Side-chain variants of a minibinder against sporulation protein YqfC

A site built mainly from β-strands poses a mixed chemical problem: backbone groups that can take hydrogen bonds lie among hydrophobic and charged side chains, and a partner must suit whichever it covers. The target here is such a site on sporulation protein YqfC from Thermoactinomycetaceae. All structures and changes in binding described below come from computation, not from measurement.

Target sequence: MRKWASDWLDLPVHVASDAPRIEIIGSMTMQVENYQEIEKFNADELLLKTKTGILKIEGKQLKIKAIQPEVVWVEGKIQGFQFQE

Starting binder, 94 residues: SQAEKYRLAAALMFVLRLFLKYLKKNDPEMAKIVREYLDMLDEKYGEPAAAAEDASNGYFEFEGDDFNDLLAAGMNGDAEKFKAAAEKIKKKIQ

Predicted structure:
């Protein structure tokens, strides 16, 4: 029996995460990290495919300010967001 | 400037590639239009656009409404608005 197996509780394991990360600044700016695809976009709605499901962003006058392969910056009146399966 | 033109070409090609995956499943006729634009841009600017993308680490900031109009038209399947928005961006590249 390996002794290190009984001592594993003290190891900090930083697992690389592909989960989406959302940062909101006030009601006007939203950043989404680790998105996979844009599924829908108009002034009222942005749907992003992520590893954990579809992220639905609702608002008014939504615009994409900047974009990278896995990060998107959204501006507008952010009214809500929810994950959909 | 020439560098800005290559950056805009890279941004347009990036947006079109994002759309192509979605449109192939949901609107094949629009996907054909997008593919044709993407092929034309790749023929003219492929290598310098790839270099510009590398220089920005793939970051593209959208000034004004042109790229957002392109995105919205593509998602709505509005071929005329899509072509108009694409032409506006294309003129900035030239």
């Amino acid at each position: 029996m390996r002794k290190w197996a009984s001592d594993w509780l003290d190891l900090p394991v930083h697992v690389a995460s592909d989960a989406p990360r959302i940062e909101i600044i006030g009601s006007m700016t939203m950043q989404v990290e680790n998105y996979q695809e844009i599924e829908k976009f108009n002034a009222d709605e942005l749907l992003l495919k992520t590893k954990t499901g579809i992220l639905k962003i609702e608002g008014k006058q939504l615009k994409i300010k900047a974009i990278q392969p896995e990060v998107v910056w959204v501006e507008g009146k952010i009214q809500g967001f929810q994950f959909q399966e | 400037s020439q560098a800005e033109k290559y950056r805009l070409a890279a941004a347009l090609m990036f947006v079109l590639r994002l759309f192509l995956k979605y449109l192939k499943k949901n609107d094949p006729e629009m996907a054909k239009i997008v593919r044709e634009y993407l092929d034309m841009l790749d023929e003219k600017y492929g290598e310098p656009a790839a270099a510009a993308e590398d220089a920005s680490n793939g970051y593209f900031e959208f000034e004004g409404d042109d790229f957002n109009d392109l995105l919205a038209a593509g998602m709505n399947g509005d071929a005329e608005k899509f072509k108009a928005a694409a032409e506006k961006i294309k003129k900035k590249i030239q």

In the starting model, the binder's short strand pairs with target Lys65 and Ile67. Binder helix 1 meets target Glu37, Glu39 and the stretch from Ile67 to Pro69, while helix 3 lies against target Ile38, Lys40, Phe41, Lys63 and Ile64. Each design is made from, and compared with, the best one so far, called the working design.

E61F is predicted to weaken binding to the target. Glu61, in the binder strand, rests against target Ala66, whereas the phenylalanine variant cannot be placed reliably. A large hydrophobic ring may suit this position poorly, and glutamate stays.

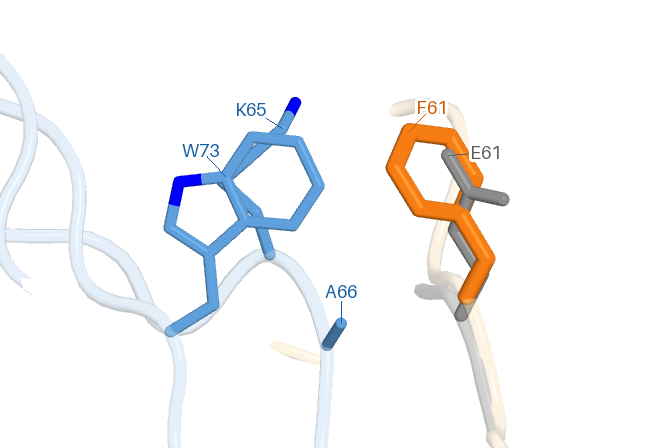
E61F beside target Lys65, Ala66 and Trp73, with the old side chain in gray, the new one in orange and target residues in blue. In every panel, a dashed line is a polar contact in that particular model; the text counts only contacts that most of the models share.

The M75L variant is expected to bind the target better. In binder helix 3, Met75 touches target Ile38, Lys40 and Phe41; leucine keeps the first two and exchanges Phe41 for Glu39. Similarly hydrophobic but less flexible, leucine may give up less freedom on binding. This becomes the working design.

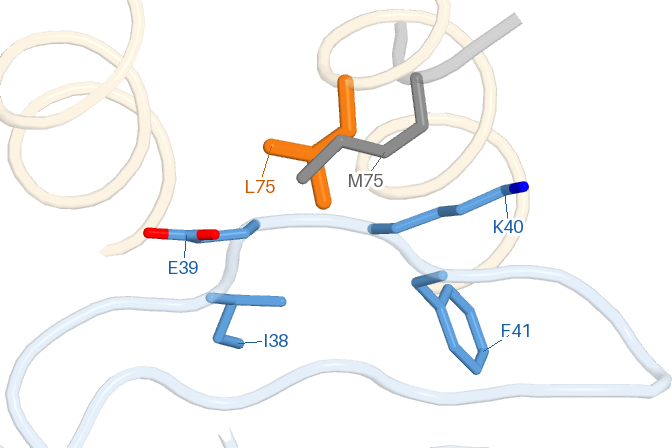
M75L with target Ile38, Glu39, Lys40 and Phe41.

Applied to this binder, F62V is predicted to be highly detrimental. Phe62 in the binder strand lies against target Ile64 and Ile67 and pairs its backbone with Lys65. With valine, no dependable binding arrangement emerges, plausibly because it is too short to bridge the isoleucines. Phe62 is retained.

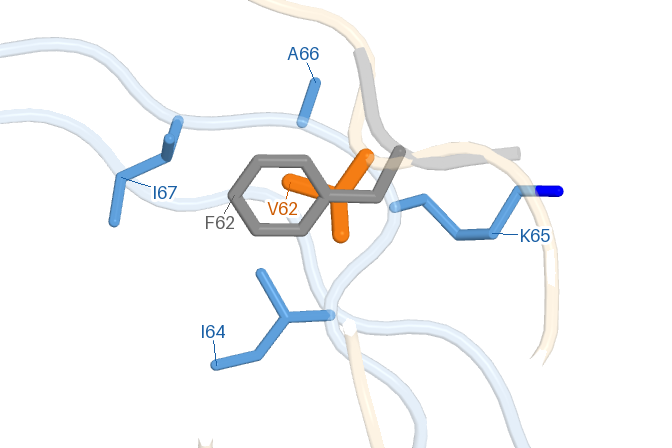
F62V next to the target stretch from Ile64 to Ile67.

F60S greatly weakens predicted binding and is dropped. Phe60, also in the binder strand, makes a backbone hydrogen bond with target Ile67, and the serine variant has no trustworthy placement. Serine has the same backbone groups, so the ring may serve to hold the strand in position.

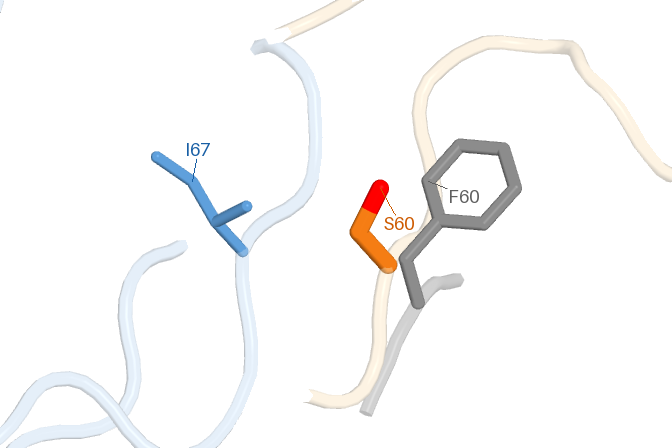
F60S beside target Ile67.

The variant combining Y22H and N68Y binds worse in the calculation. In binder helix 1, histidine keeps the tyrosine's contact with target Glu39. In helix 3, Asn68 touches target Phe41, Lys63 and Ile64 and hydrogen-bonds to the Ile64 backbone; the longer tyrosine keeps only Phe41 and bonds to the Ala43 backbone instead. That shift could be costly, but the two effects cannot be separated. Neither mutation is kept.

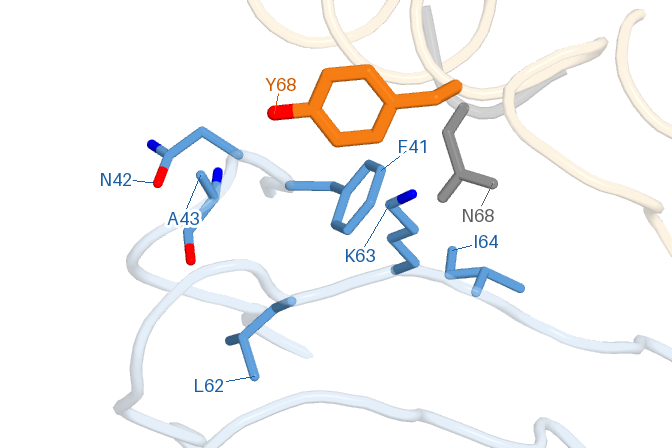
N68Y among target residues including Phe41, Ala43, Lys63 and Ile64.

L75V is predicted to be detrimental to binding. Valine still meets target Ile38, Glu39 and Lys40, and binder Asn76 gains a hydrogen bond to the target Phe41 backbone. However, binder Phe14, Leu18 and Lys21 lose their packing against target Gln68, Ile38 and Glu37, respectively. The shorter side chain may reseat the binder at the expense of helix 1, and leucine remains.

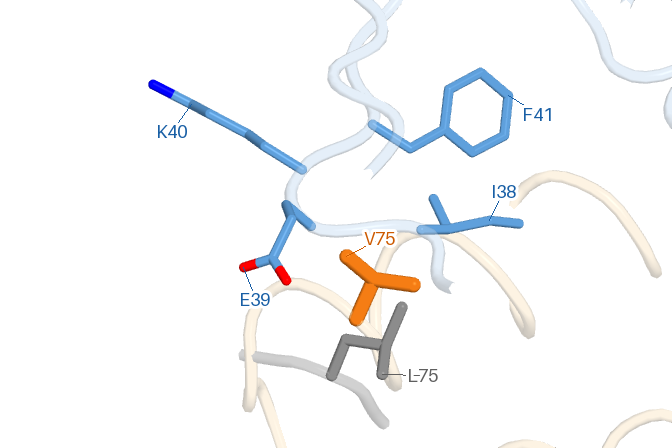
L75V with target Ile38 to Phe41, the old binder superimposed on the new pose.

D65T weakens modelled binding. Asp65 in binder helix 3 forms a salt bridge with target Lys63, whereas neutral threonine finds no lasting partner, and binder Leu75 also parts from target Glu39. Loss of the charge pair is the likely cause, and aspartate stays.

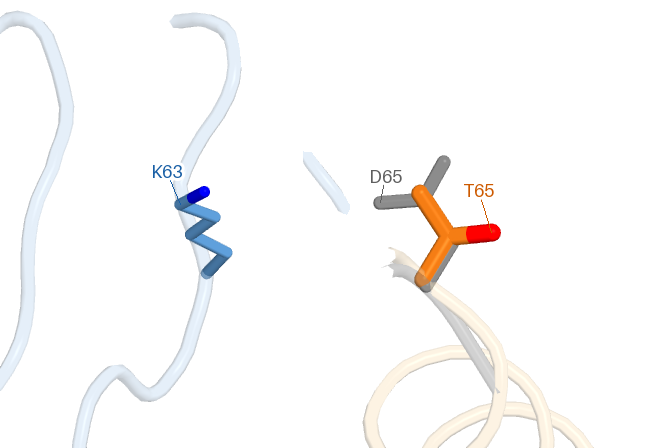
D65T beside target Lys63.

The F14D variant is expected to bind far worse. Phe14 in binder helix 1 covers target Ile67, Gln68 and Pro69, and with aspartate the complex cannot be modelled with confidence. Burying a charge against this largely nonpolar patch is probably unfavorable. The mutation is set aside.

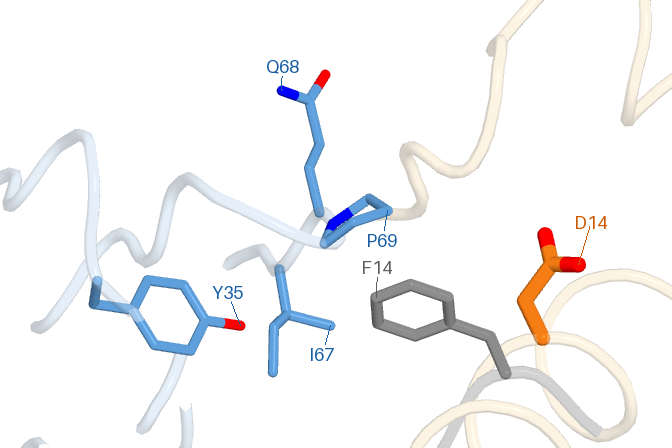
F14D with target Tyr35, Ile67, Gln68 and Pro69.

In the working design, N68V is predicted to be strongly detrimental, and it is not adopted. The variant yields no reliable complex. Valine's side chain cannot replace the hydrogen bond from binder Asn68 to the target Ile64 backbone, which suggests that nonpolar contact alone is insufficient here.

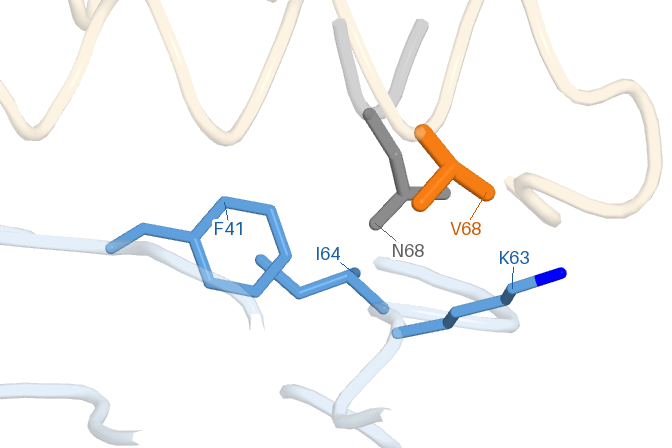
N68V with target Phe41, Lys63 and Ile64, the variant superimposed on the earlier design's pose.

K25R leaves predicted binding essentially unchanged. At this position in binder helix 1, either residue forms a salt bridge with target Glu37 while sitting near the positive charge of target Lys49. Attraction and repulsion are apparently both preserved, and lysine is kept.

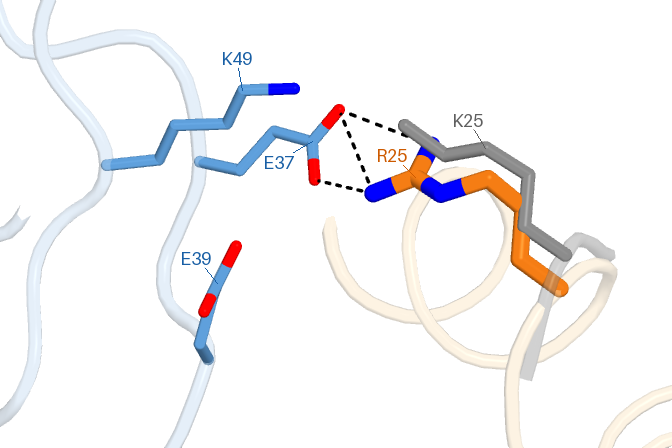
K25R with target Glu37, Glu39 and Lys49.

The Y22T variant is computed to bind the target far better. Like tyrosine, threonine in binder helix 1 touches target Glu39, but it adds a hydrogen bond to the target Ile38 backbone. A hydroxyl held close to the helix seems well placed to reach that strand, outweighing the contact lost between binder Leu75 and target Glu39. Y22T joins M75L in the working design.

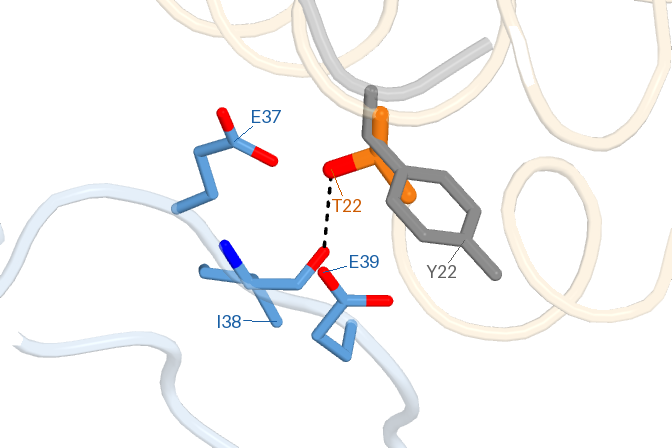
Y22T beside target Glu37, Ile38 and Glu39.

D54E is predicted to be neutral for binding. This position in binder helix 2 makes no persistent target contact with either acidic residue, and the working design stands.

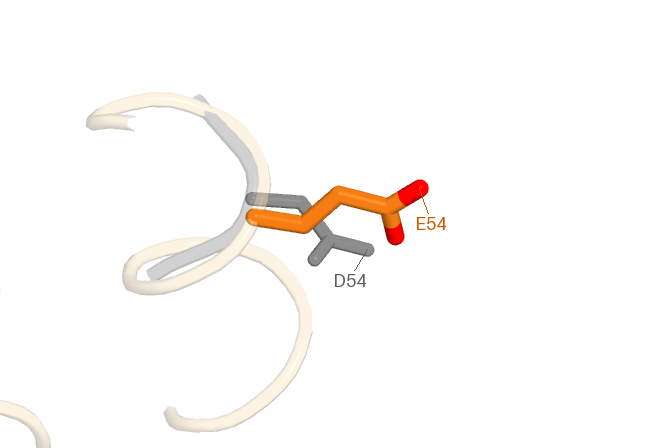
D54E, with no target residue near enough to be drawn.

Together, F14Y and F60N sharply weaken predicted binding. Binder Tyr14 keeps target Ile67 and Pro69 but loses Gln68, Asn60 preserves the backbone pairing with Ile67, and binder Leu71 gains contact with target Ile64. These modest changes hardly explain so large a loss. Removing the ring at position 60 recalls F60S, although the added hydroxyl at position 14 may also contribute. Both mutations are discarded.

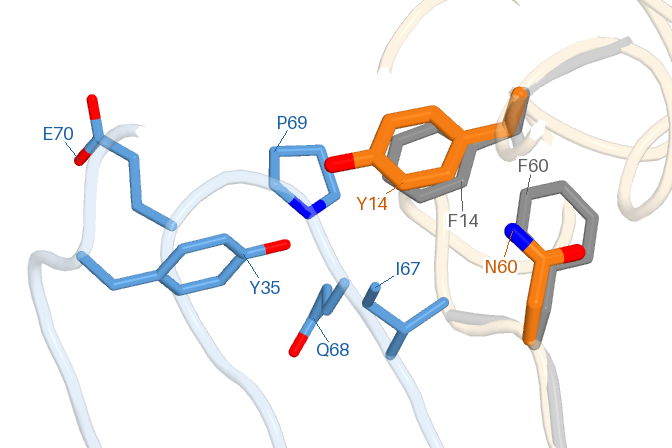
F14Y and F60N with target Tyr35 and Ile67 to Glu70.

The variant carrying D54E and L71I is expected to bind better. Binder Glu54 still has no regular target partner. In helix 3, Ile71 keeps the leucine's contact with target Phe41 and adds Ile64, while binder Lys21 gains a hydrogen bond to the target Gln36 backbone. Since D54E alone is neutral, the gain probably comes from isoleucine, whose branching may fit this hydrophobic patch better. Both mutations are carried forward.

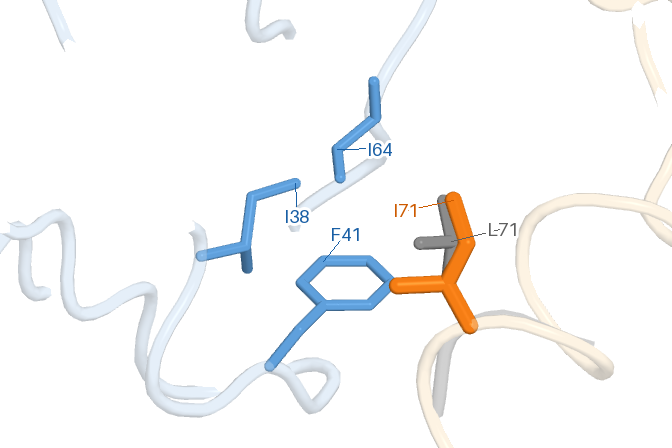
L71I with target Ile38, Phe41 and Ile64.

Applied to this binder, K90I is predicted to be neutral. Neither lysine nor isoleucine engages the target from this position in helix 4, and lysine stays.

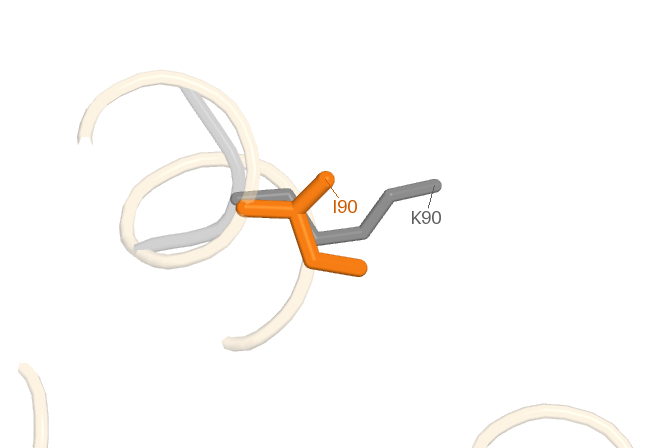
K90I, with no target residue within drawing distance.

F14N with D65Q weakens computed binding. Binder Asn14 gives up the packing against target Ile67, Gln68 and Pro69, and Gln65 gives up the salt bridge to target Lys63. Binder Lys21 also loses its bond to target Gln36, although binder Glu61 gains contact with target Ala66. Either mutation could be responsible, and neither is retained.

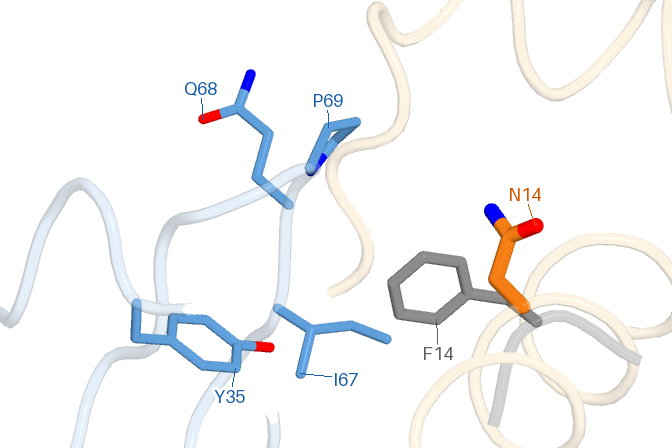
F14N with target Tyr35, Ile67, Gln68 and Pro69.

The F19L variant is predicted to bind the target better and becomes the working design. Neither side chain at this position in binder helix 1 touches the target consistently, so the contacts do not explain the gain. An effect on the binder's own packing is possible.

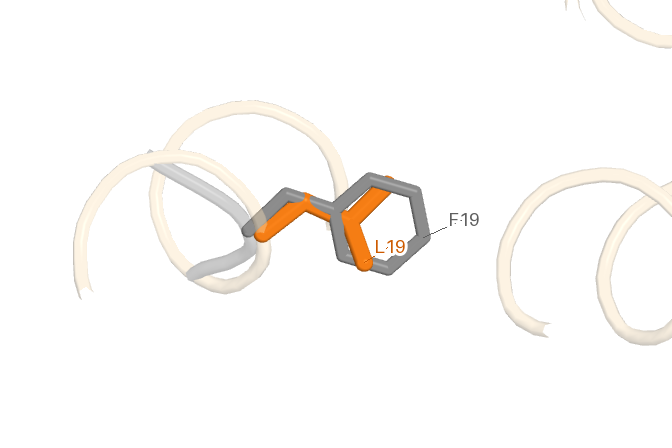
F19L, with no target residue close enough to show.

F60Y is expected to be neutral for binding. Tyrosine keeps the binder strand's backbone bond to target Ile67 and also leans against that residue. Set beside the serine and asparagine variants, this suggests that an aromatic ring matters here and an extra hydroxyl is tolerated. Phe60 remains.

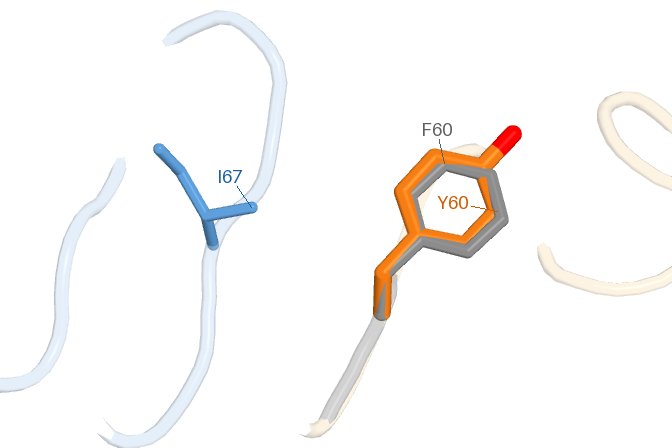
F60Y beside target Ile67.

F14L leaves modelled binding about the same. Binder Leu14 holds target Gln68 and Pro69 but releases Ile67, which binder Leu18 takes up while leaving target Tyr35 and Ile38. A smaller hydrophobic residue thus appears adequate when a neighbor shares the patch. The mutation is not carried forward.

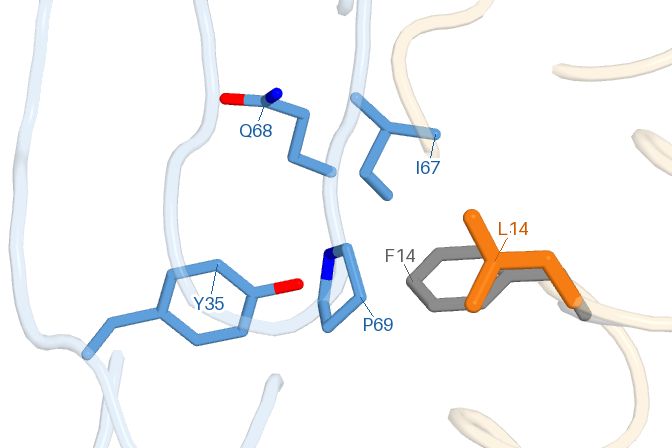
F14L with target Tyr35, Ile67, Gln68 and Pro69.

The best design overall carries F19L, Y22T, D54E, L71I and M75L. It is predicted to bind far better than the starting binder, and its interface is modelled with confidence.

Final sequence: SQAEKYRLAAALMFVLRLLLKTLKKNDPEMAKIVREYLDMLDEKYGEPAAAAEEASNGYFEFEGDDFNDLIAAGLNGDAEKFKAAAEKIKKKIQ

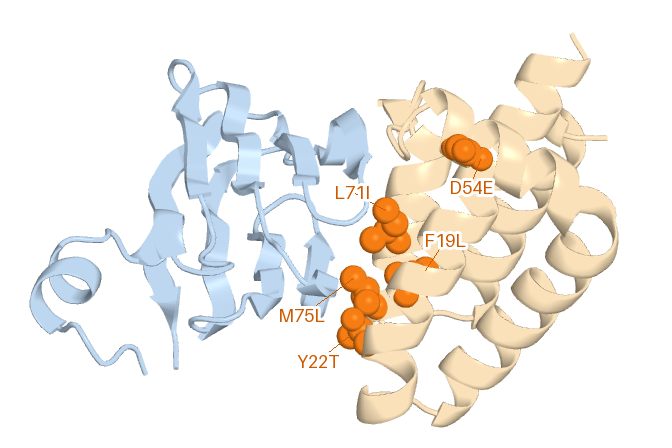
The whole final complex, with the target in pale blue, the binder in pale orange and side chains that differ from the start as orange spheres.

Against this target, the predictions favor a binder strand paired with target Lys65 and Ile67, carrying an aromatic residue at position 60 and phenylalanine at 62. Around it they favor hydrophobic side chains of suitable shape: phenylalanine or leucine at 14 over target Pro69, isoleucine at 71 against target Phe41, and leucine at 75 against target Ile38 and Lys40. Leucine is also preferred at 19, without direct contact. The favored polar residues are short and have specific partners: binder Thr22 and Asn68 bond to the target backbone at Ile38 and Ile64, and binder Asp65 pairs with target Lys63. The predictions disfavor a negative charge at binder position 14, small polar residues at 60, phenylalanine at 61, loss of the charge at 65, and valine at 62, 68 or 75.